The starting design is a 92-residue helical minibinder that sits against an HTH hxlR-type domain-containing protein from Mycobacteriaceae. Its second helix lays acidic side chains along an arginine-rich face of the target, and its second and fourth helices together hold a proline-rich target loop. Nothing here has been tested at the bench: the structures and all effects on binding are a model's predictions.

Target sequence: MFVAGRHVRSRPVRDVCALQAVLAIISNKWVPAVFEHLSGATELSYGDLYRRINGASRKMLSATLRNLVRDGLVQRSPRTGPPPQRVYYRLTNLGRSLVDSLDGLHAWADSHVHVIEAARQPRAD

Starting binder: DYEREFERLPGRPPGEFDDFDSDQKDWFYEEYAADVPESVLKALAASLDGGDDDELDTEEARALKRLYDRVFREQAQAYRRWRRRQYRLEQQ

Here is the predicted structure of the unmutated complex.
Amino acid sequence: MFVAGRHVRSRPVRDVCALQAVLAIISNKWVPAVFEHLSGATELSYGDLYRRINGASRKMLSATLRNLVRDGLVQRSPRTGPPPQRVYYRLTNLGRSLVDSLDGLHAWADSHVHVIEAARQPRAD
Amino acid sequence: DYEREFERLPGRPPGEFDDFDSDQKDWFYEEYAADVPESVLKALAASLDGGDDDELDTEEARALKRLYDRVFREQAQAYRRWRRRQYRLEQQ
């Protein structure tokens, strides 16, 4: 396909539905905090996560973990040992790959969010 | 004294004490009380600390306490069965 005498390769518009589905998962306020703490550990109990994530109620943390387990990003596993048989959470391989894919976005945000905020100021450039 | 042979087994044994430890309470909250309102959980926690002069004031809070006590007894029994099994395995 040619435009204005130059050869331009036509590409279909990228389907953003998959990206939007993933962004919906990580837009939950508590998901980034869960990912951060599980990235830094092999596994954590529910109580470990609750104590580490400031401000989340038990209900909010439980719902967040259930959704992440449902989506295959976090695994809930019993630990061999004495009763009560405790359960622990860890990133799945899929969850870890998502966290790794988000590292670039995280770095971009750390470097540029203040520029975005400054651009929002009236009379500021 | 084979009771002492188990003192190095992992985890704090329920049933050797009057109550669950902090991590075991978190296990209980996750397994049985994930959707319970925070006010009810706070009432239970205050009751379990033994220093709350107020009784559990609502039927929901009293029902949760009854569940907690039942689960504690069940886990203490389960721990004793698990401990006897570990002792037998060590004798092999």

On binder helix 2, D23 forms salt bridges with target R51 and R86, D26 with R51 and R58, E30 and E31 with R76, and D35 with R66. Binder Y29 and, from helix 3, L41 lean on target R58. The target loop from G81 to P84 meets binder P14, Q24 and W27, along with Q75, A78, Y79 and W82 of helix 4. Each trial changes binder residues in the incumbent, the best design so far, and is compared with it.

Trial 1 is G11S/Y29S/D35N/A78S. In the incumbent, loop residue G11 grazes target P82, Y29 lies against target R58, D35 pairs with target R66, and A78 rests on target P83. The variant is predicted to bind far worse and is dropped. The model cannot place it reliably, so its new contacts are unknown. Losing an aromatic ring and a salt bridge from helix 2 is a plausible cause, but the four changes cannot be separated.

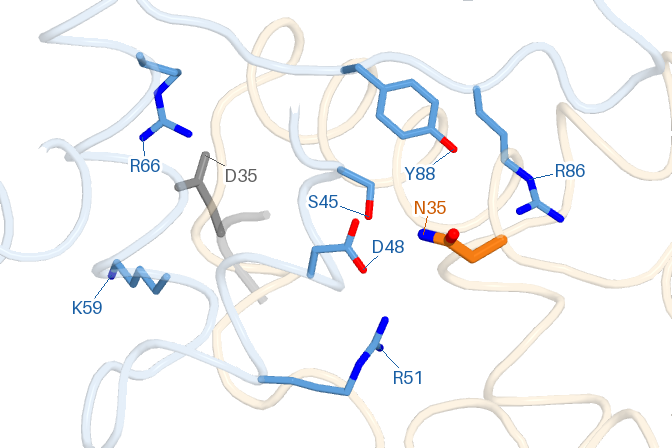
D35N overlaid on the earlier pose, with the old side chain in gray, the new one in orange, and target residues, including K59 and R66, in blue. Throughout, dashed lines are the polar contacts of just the one model drawn; the text goes by what most predictions agree on, which may be fewer bonds.

Trial 2, Y29Q/E30W, alters neighbors on helix 2. Y29 touches target R58, while E30 sits against target Y46 and Y89, hydrogen bonds to Y89 and forms a salt bridge with R76. By the score, the result is far inferior to the incumbent. No dependable pose emerges. Tryptophan is bulky and uncharged, so it probably suits the glutamate's site poorly, though removing the ring at position 29 may also matter.

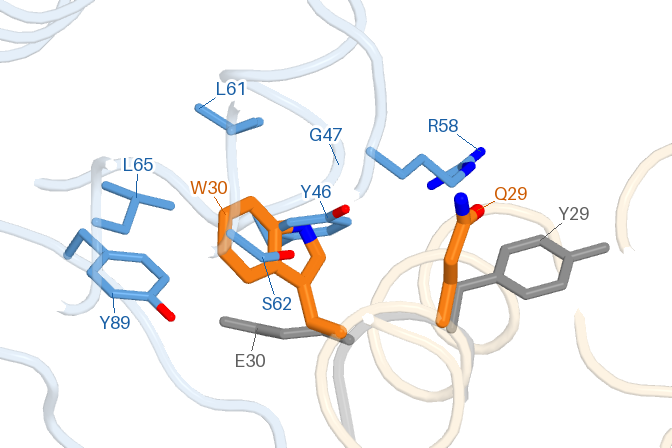
E30W and Y29Q overlaid on the earlier pose, near target Y46, R58, S62 and Y89.

Trial 3 makes P10N/Q24S/D26F/E30Y. Loop residue P10 only brushes target P82, and Q24 lies on target P84. D26 sits against target G47 and pairs with R51 and R58, and E30 occupies the site formed by target Y46, R76 and Y89. This design is expected to be a much weaker binder. Its placement is uncertain, but exchanging two carboxylates for aromatic rings likely spoils the charge match with the target's arginines.

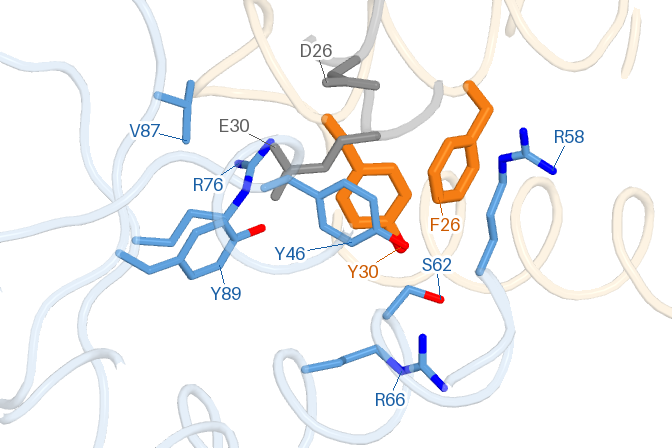
E30Y and D26F, with target residues including Y46, R58, R76 and Y89.

In trial 4, P10D/Q75I, the old residues both face the target loop: P10 at the fringe of P82, and Q75, on helix 4, against P84. Predicted binding is far worse, and there is no trustworthy pose to explain why. Removing a proline may loosen the binder's loop, or a β-branched isoleucine may fit badly beside target P84.

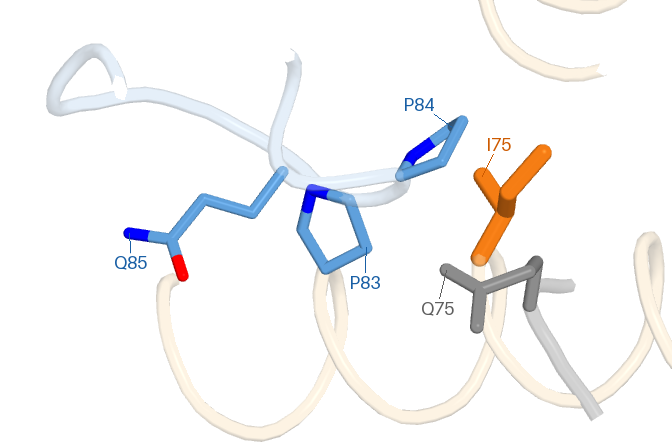
Q75I overlaid on the earlier pose, beside target P83, P84 and Q85.

Trial 5 is the single change A78E, at a helix 4 alanine that rests on target P83. It scores about level with the incumbent and is not kept. The glutamate touches P83 just as the alanine does. The contact probably uses only the base of the side chain, leaving the added charge with little to do.

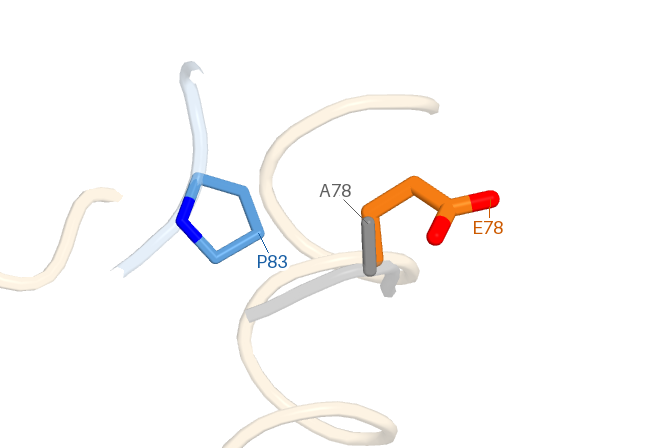
A78E next to target P83.

Trial 6 tests S47A on helix 3, where the serine has no lasting contact with the target. Predicted binding is essentially unchanged, and the starting design remains the incumbent. The alanine makes no steady contact either, which likely explains why losing the hydroxyl matters so little.

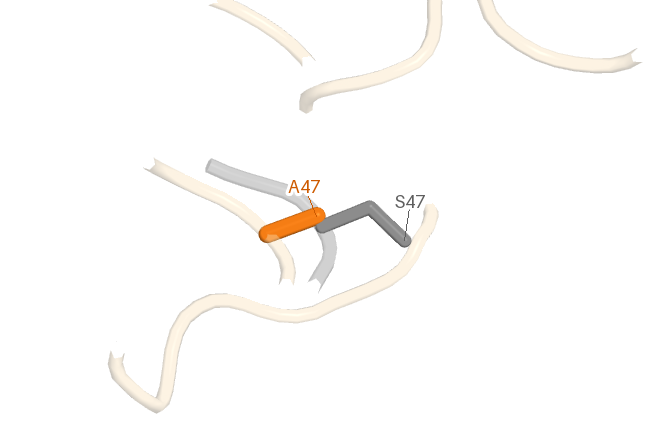
S47A, with no target residue near enough to draw.

Trial 7 combines E31N/E38D. E31, on helix 2, forms a salt bridge with target R76, and E38, on helix 3, lightly touches target Y50, S57 and R58. The pair is expected to make a much weaker binder. The model finds no convincing pose. Asparagine gives up the charge that pairs with R76, whereas aspartate keeps its charge and loses only reach, so chemistry makes E31N the likelier cause.

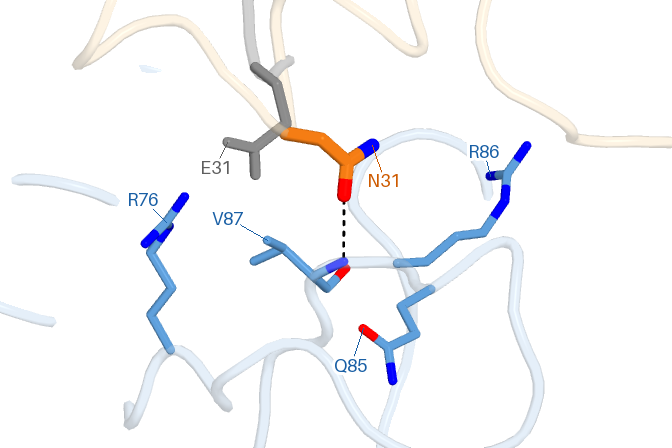
E31N with target R76, Q85, R86 and V87.

Trial 8, D35M/L41I/Q75E/A78L, spans three helices. D35 pairs with target R66, L41 leans on target R58, and Q75 and A78 meet target P84 and P83 respectively. The variant is far inferior by the score. Its contacts cannot be read with confidence. Methionine cannot replace the salt bridge, and the other changes reshape packing surfaces, so several losses may add together.

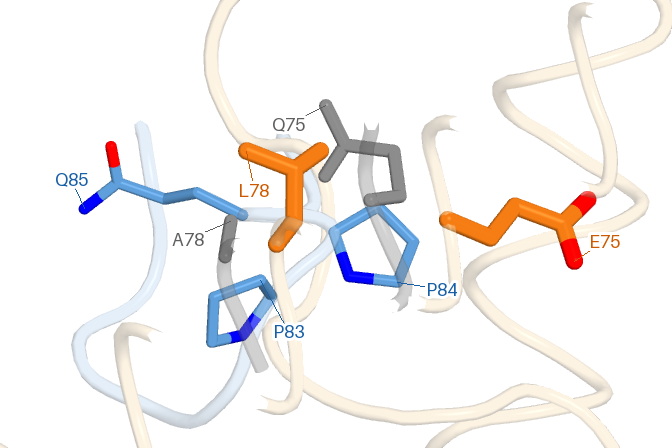
Q75E and A78L overlaid on the earlier pose, beside target P83, P84 and Q85.

Trial 9 is G11A/D35E, at the loop glycine that skims target P82 and the aspartate paired with target R66. Binding is predicted to be far worse. No reliable pose is found, even though the charge is preserved. The salt bridge may need aspartate's shorter reach, or the binder's loop may need a backbone shape that glycine adopts most easily. Trial 1 also changes both positions, so it cannot settle the question.

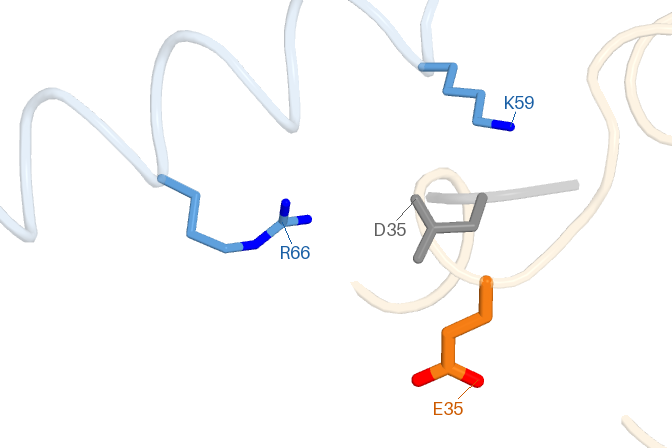
D35E with target K59 and R66.

Trial 10 makes E38D/S39D on helix 3. E38 has only glancing contact with target Y50, S57 and R58, and S39 has none that persists. The score is about the same as the incumbent's, so neither change is carried forward. D38 now lies against target S57, while D39 finds no steady partner. Since E38D is tolerated here, the loss in trial 7 more probably comes from E31N, unless S39D compensates.

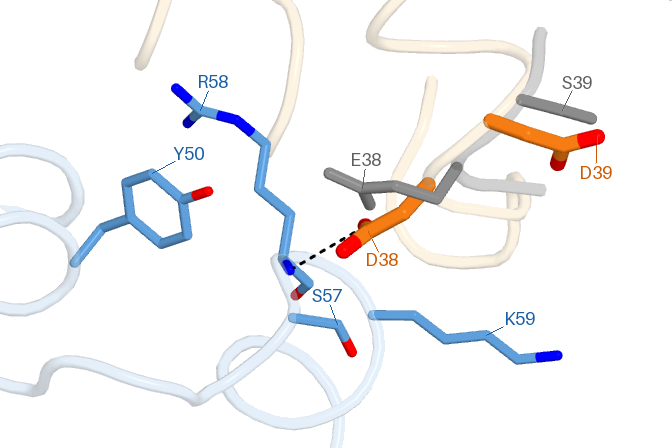
E38D and S39D with target Y50, S57, R58 and K59.

Trial 11 is P13Y, at a loop proline that makes no stable contact with the target. This variant is predicted to bind better and becomes the incumbent. The tyrosine has no steady target contact either, but the binder shifts its pose. Binder Y29 gains packing against target Y46 and a backbone hydrogen bond to S62, binder E30 gains contact with target V87, and binder D26 loses its salt bridge to target R58. The benefit appears to be indirect, perhaps because the altered loop lets helix 2 seat more snugly. The contacts do not show how that happens.

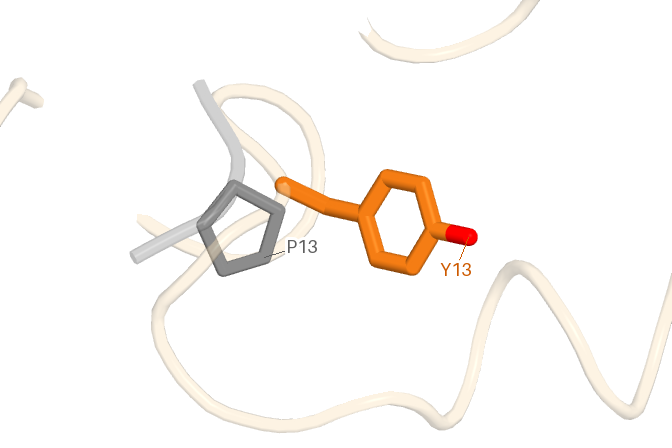
P13Y, with the old binder overlaid on the new pose and no target residue close enough to draw.

Trial 12 brings Q24M/Y29F to helix 2. Q24 lies on target P84, and Y29 touches target Y46 and R58 and has the backbone hydrogen bond to S62. The design is superior by the score, and both changes join P13Y in the incumbent. M24 and F29 keep the same partners, so no new contact explains the gain. Methionine may be a better nonpolar match for the proline ring, and phenylalanine keeps the aromatic surface without a hydroxyl to bury. Either could be responsible.

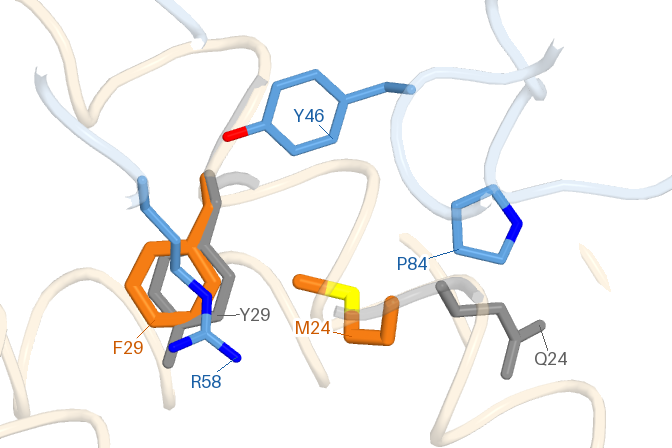
Y29F and Q24M with target Y46, R58 and P84.

Trial 13 is A34I/D35T/Y79L/W82Q. On helix 2, A34 nestles against target S62 and A63 and makes a backbone hydrogen bond to K59, while D35 pairs with target R66. On helix 4, Y79 covers target P82 and P83, and W82 covers these and G81. A much weaker binder is expected, and the incumbent stands. The model cannot settle on a pose. Isoleucine may crowd the alanine's site, threonine lacks the charge for R66, and the target's prolines lose the aromatic faces that typically suit them, but the share of each is unknown.

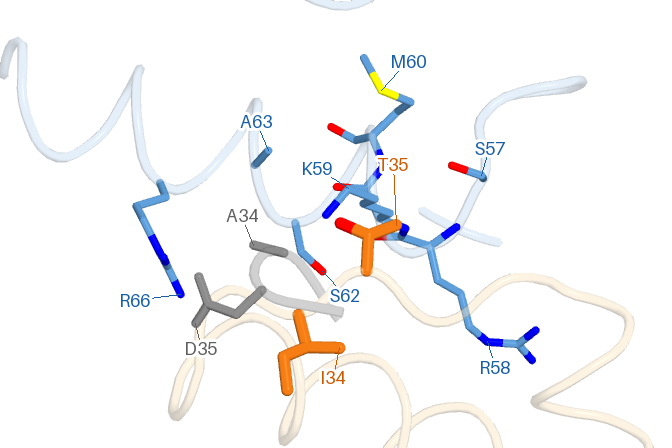
A34I and D35T overlaid on the earlier pose, near target K59, S62, A63 and R66.

Trial 14 pairs S47A/E90Q, on helices 3 and 4, where neither old residue consistently touches the target. The variant is predicted to bind about as well as the incumbent and is not adopted. The new residues also lack steady contacts, as would be expected of mild changes outside the interface.

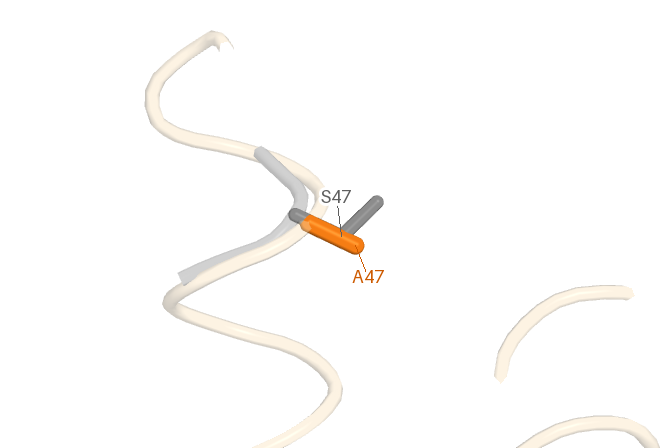
S47A, with no target residue within drawing range.

Trial 15 makes V36I/S47A/Q75H/R80F. V36, in the loop after helix 2, has a backbone hydrogen bond to target K59, and Q75 rests on target P84. S47 and R80 have no regular target partner. The result is expected to be a stronger binder, and all four changes enter the incumbent. I36 keeps the hydrogen bond, H75 stays on P84, and A47 and F80 gain no steady contact, so the contacts leave the gain unexplained. S47A is neutral in earlier trials, which points to the other three. A flat histidine ring may suit the proline, or the larger nonpolar surfaces of I36 and F80 may steady the binder itself.

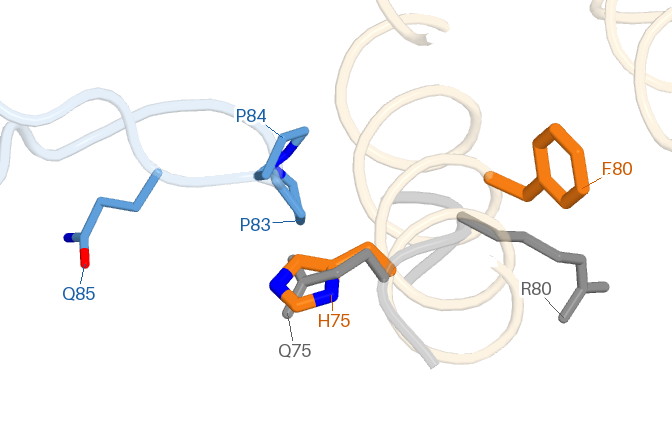
Q75H and R80F with target P83, P84 and Q85.

Trial 16 is F29I alone. The helix 2 phenylalanine lies against target Y46 and R58 and makes the backbone hydrogen bond to S62. The variant is predicted to bind far worse and is discarded. It has no reliable pose. Isoleucine is also nonpolar, so the site seems to need a flat aromatic ring that can lie against tyrosine and arginine. That reading fits the acceptance of both tyrosine and phenylalanine here, and the poor showing of the variants carrying serine or glutamine.

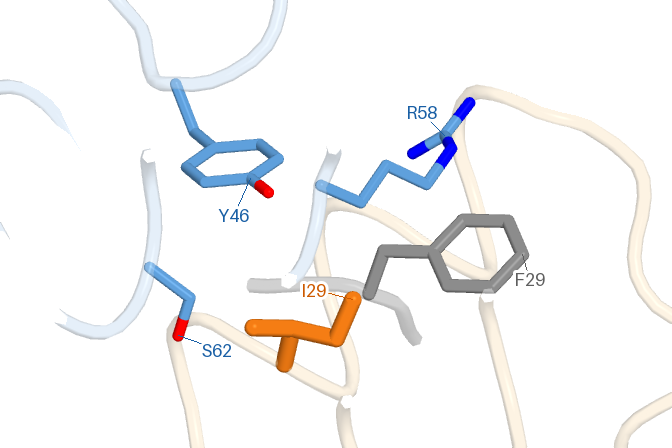
F29I with target Y46, R58 and S62.

The best design overall comes from trial 15 and carries P13Y/Q24M/Y29F/V36I/S47A/Q75H/R80F. It is predicted to bind far better than the starting design, and its interface is modelled with confidence.

Final binder: DYEREFERLPGRYPGEFDDFDSDMKDWFFEEYAADIPESVLKALAAALDGGDDDELDTEEARALKRLYDRVFREHAQAYFRWRRRQYRLEQQ

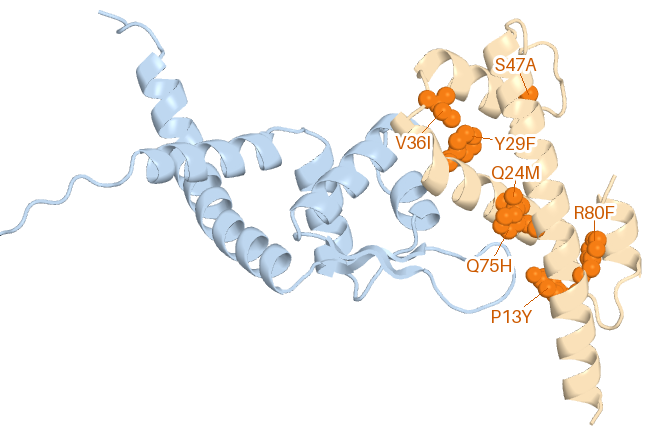
The whole final complex, with the target in pale blue, the binder in pale orange, and side chains that differ from the start as orange spheres.

Against this target, the predictions favor an acidic helix 2 matched to the arginines: binder D23 with target R86, D26 with R51, E30 with R76 and D35 with R66. Binder E30 also fits against target Y46, V87 and Y89. Position 29 gives the clearest side-chain preference, an aromatic ring against target Y46 and R58. Nearby, the small binder residues A33 and A34 sit close to the target helix running through R58 and A63, and binder A34 and I36 make backbone hydrogen bonds to target K59. Binder E38 and L41 also touch K59, and E38 hydrogen bonds to target S57.

At the target's proline loop, the favored surface is largely aromatic and nonpolar. Binder F20, M24, W27 and H75 gather around target P84, while binder Y79 and W82 cover P82 and P83. Binder position 78 accepts alanine or glutamate, and tyrosine is preferred to proline at position 13 despite having no steady target contact.

The predictions argue most directly against a non-aromatic residue at binder position 29. They also discourage replacing binder D26, E30 or D35, enlarging G11 or A34, and removing the rings of Y79 and W82, although that evidence comes only from combined changes. The same caution applies to neutralizing binder E31, even though its salt bridge is not among the final contacts.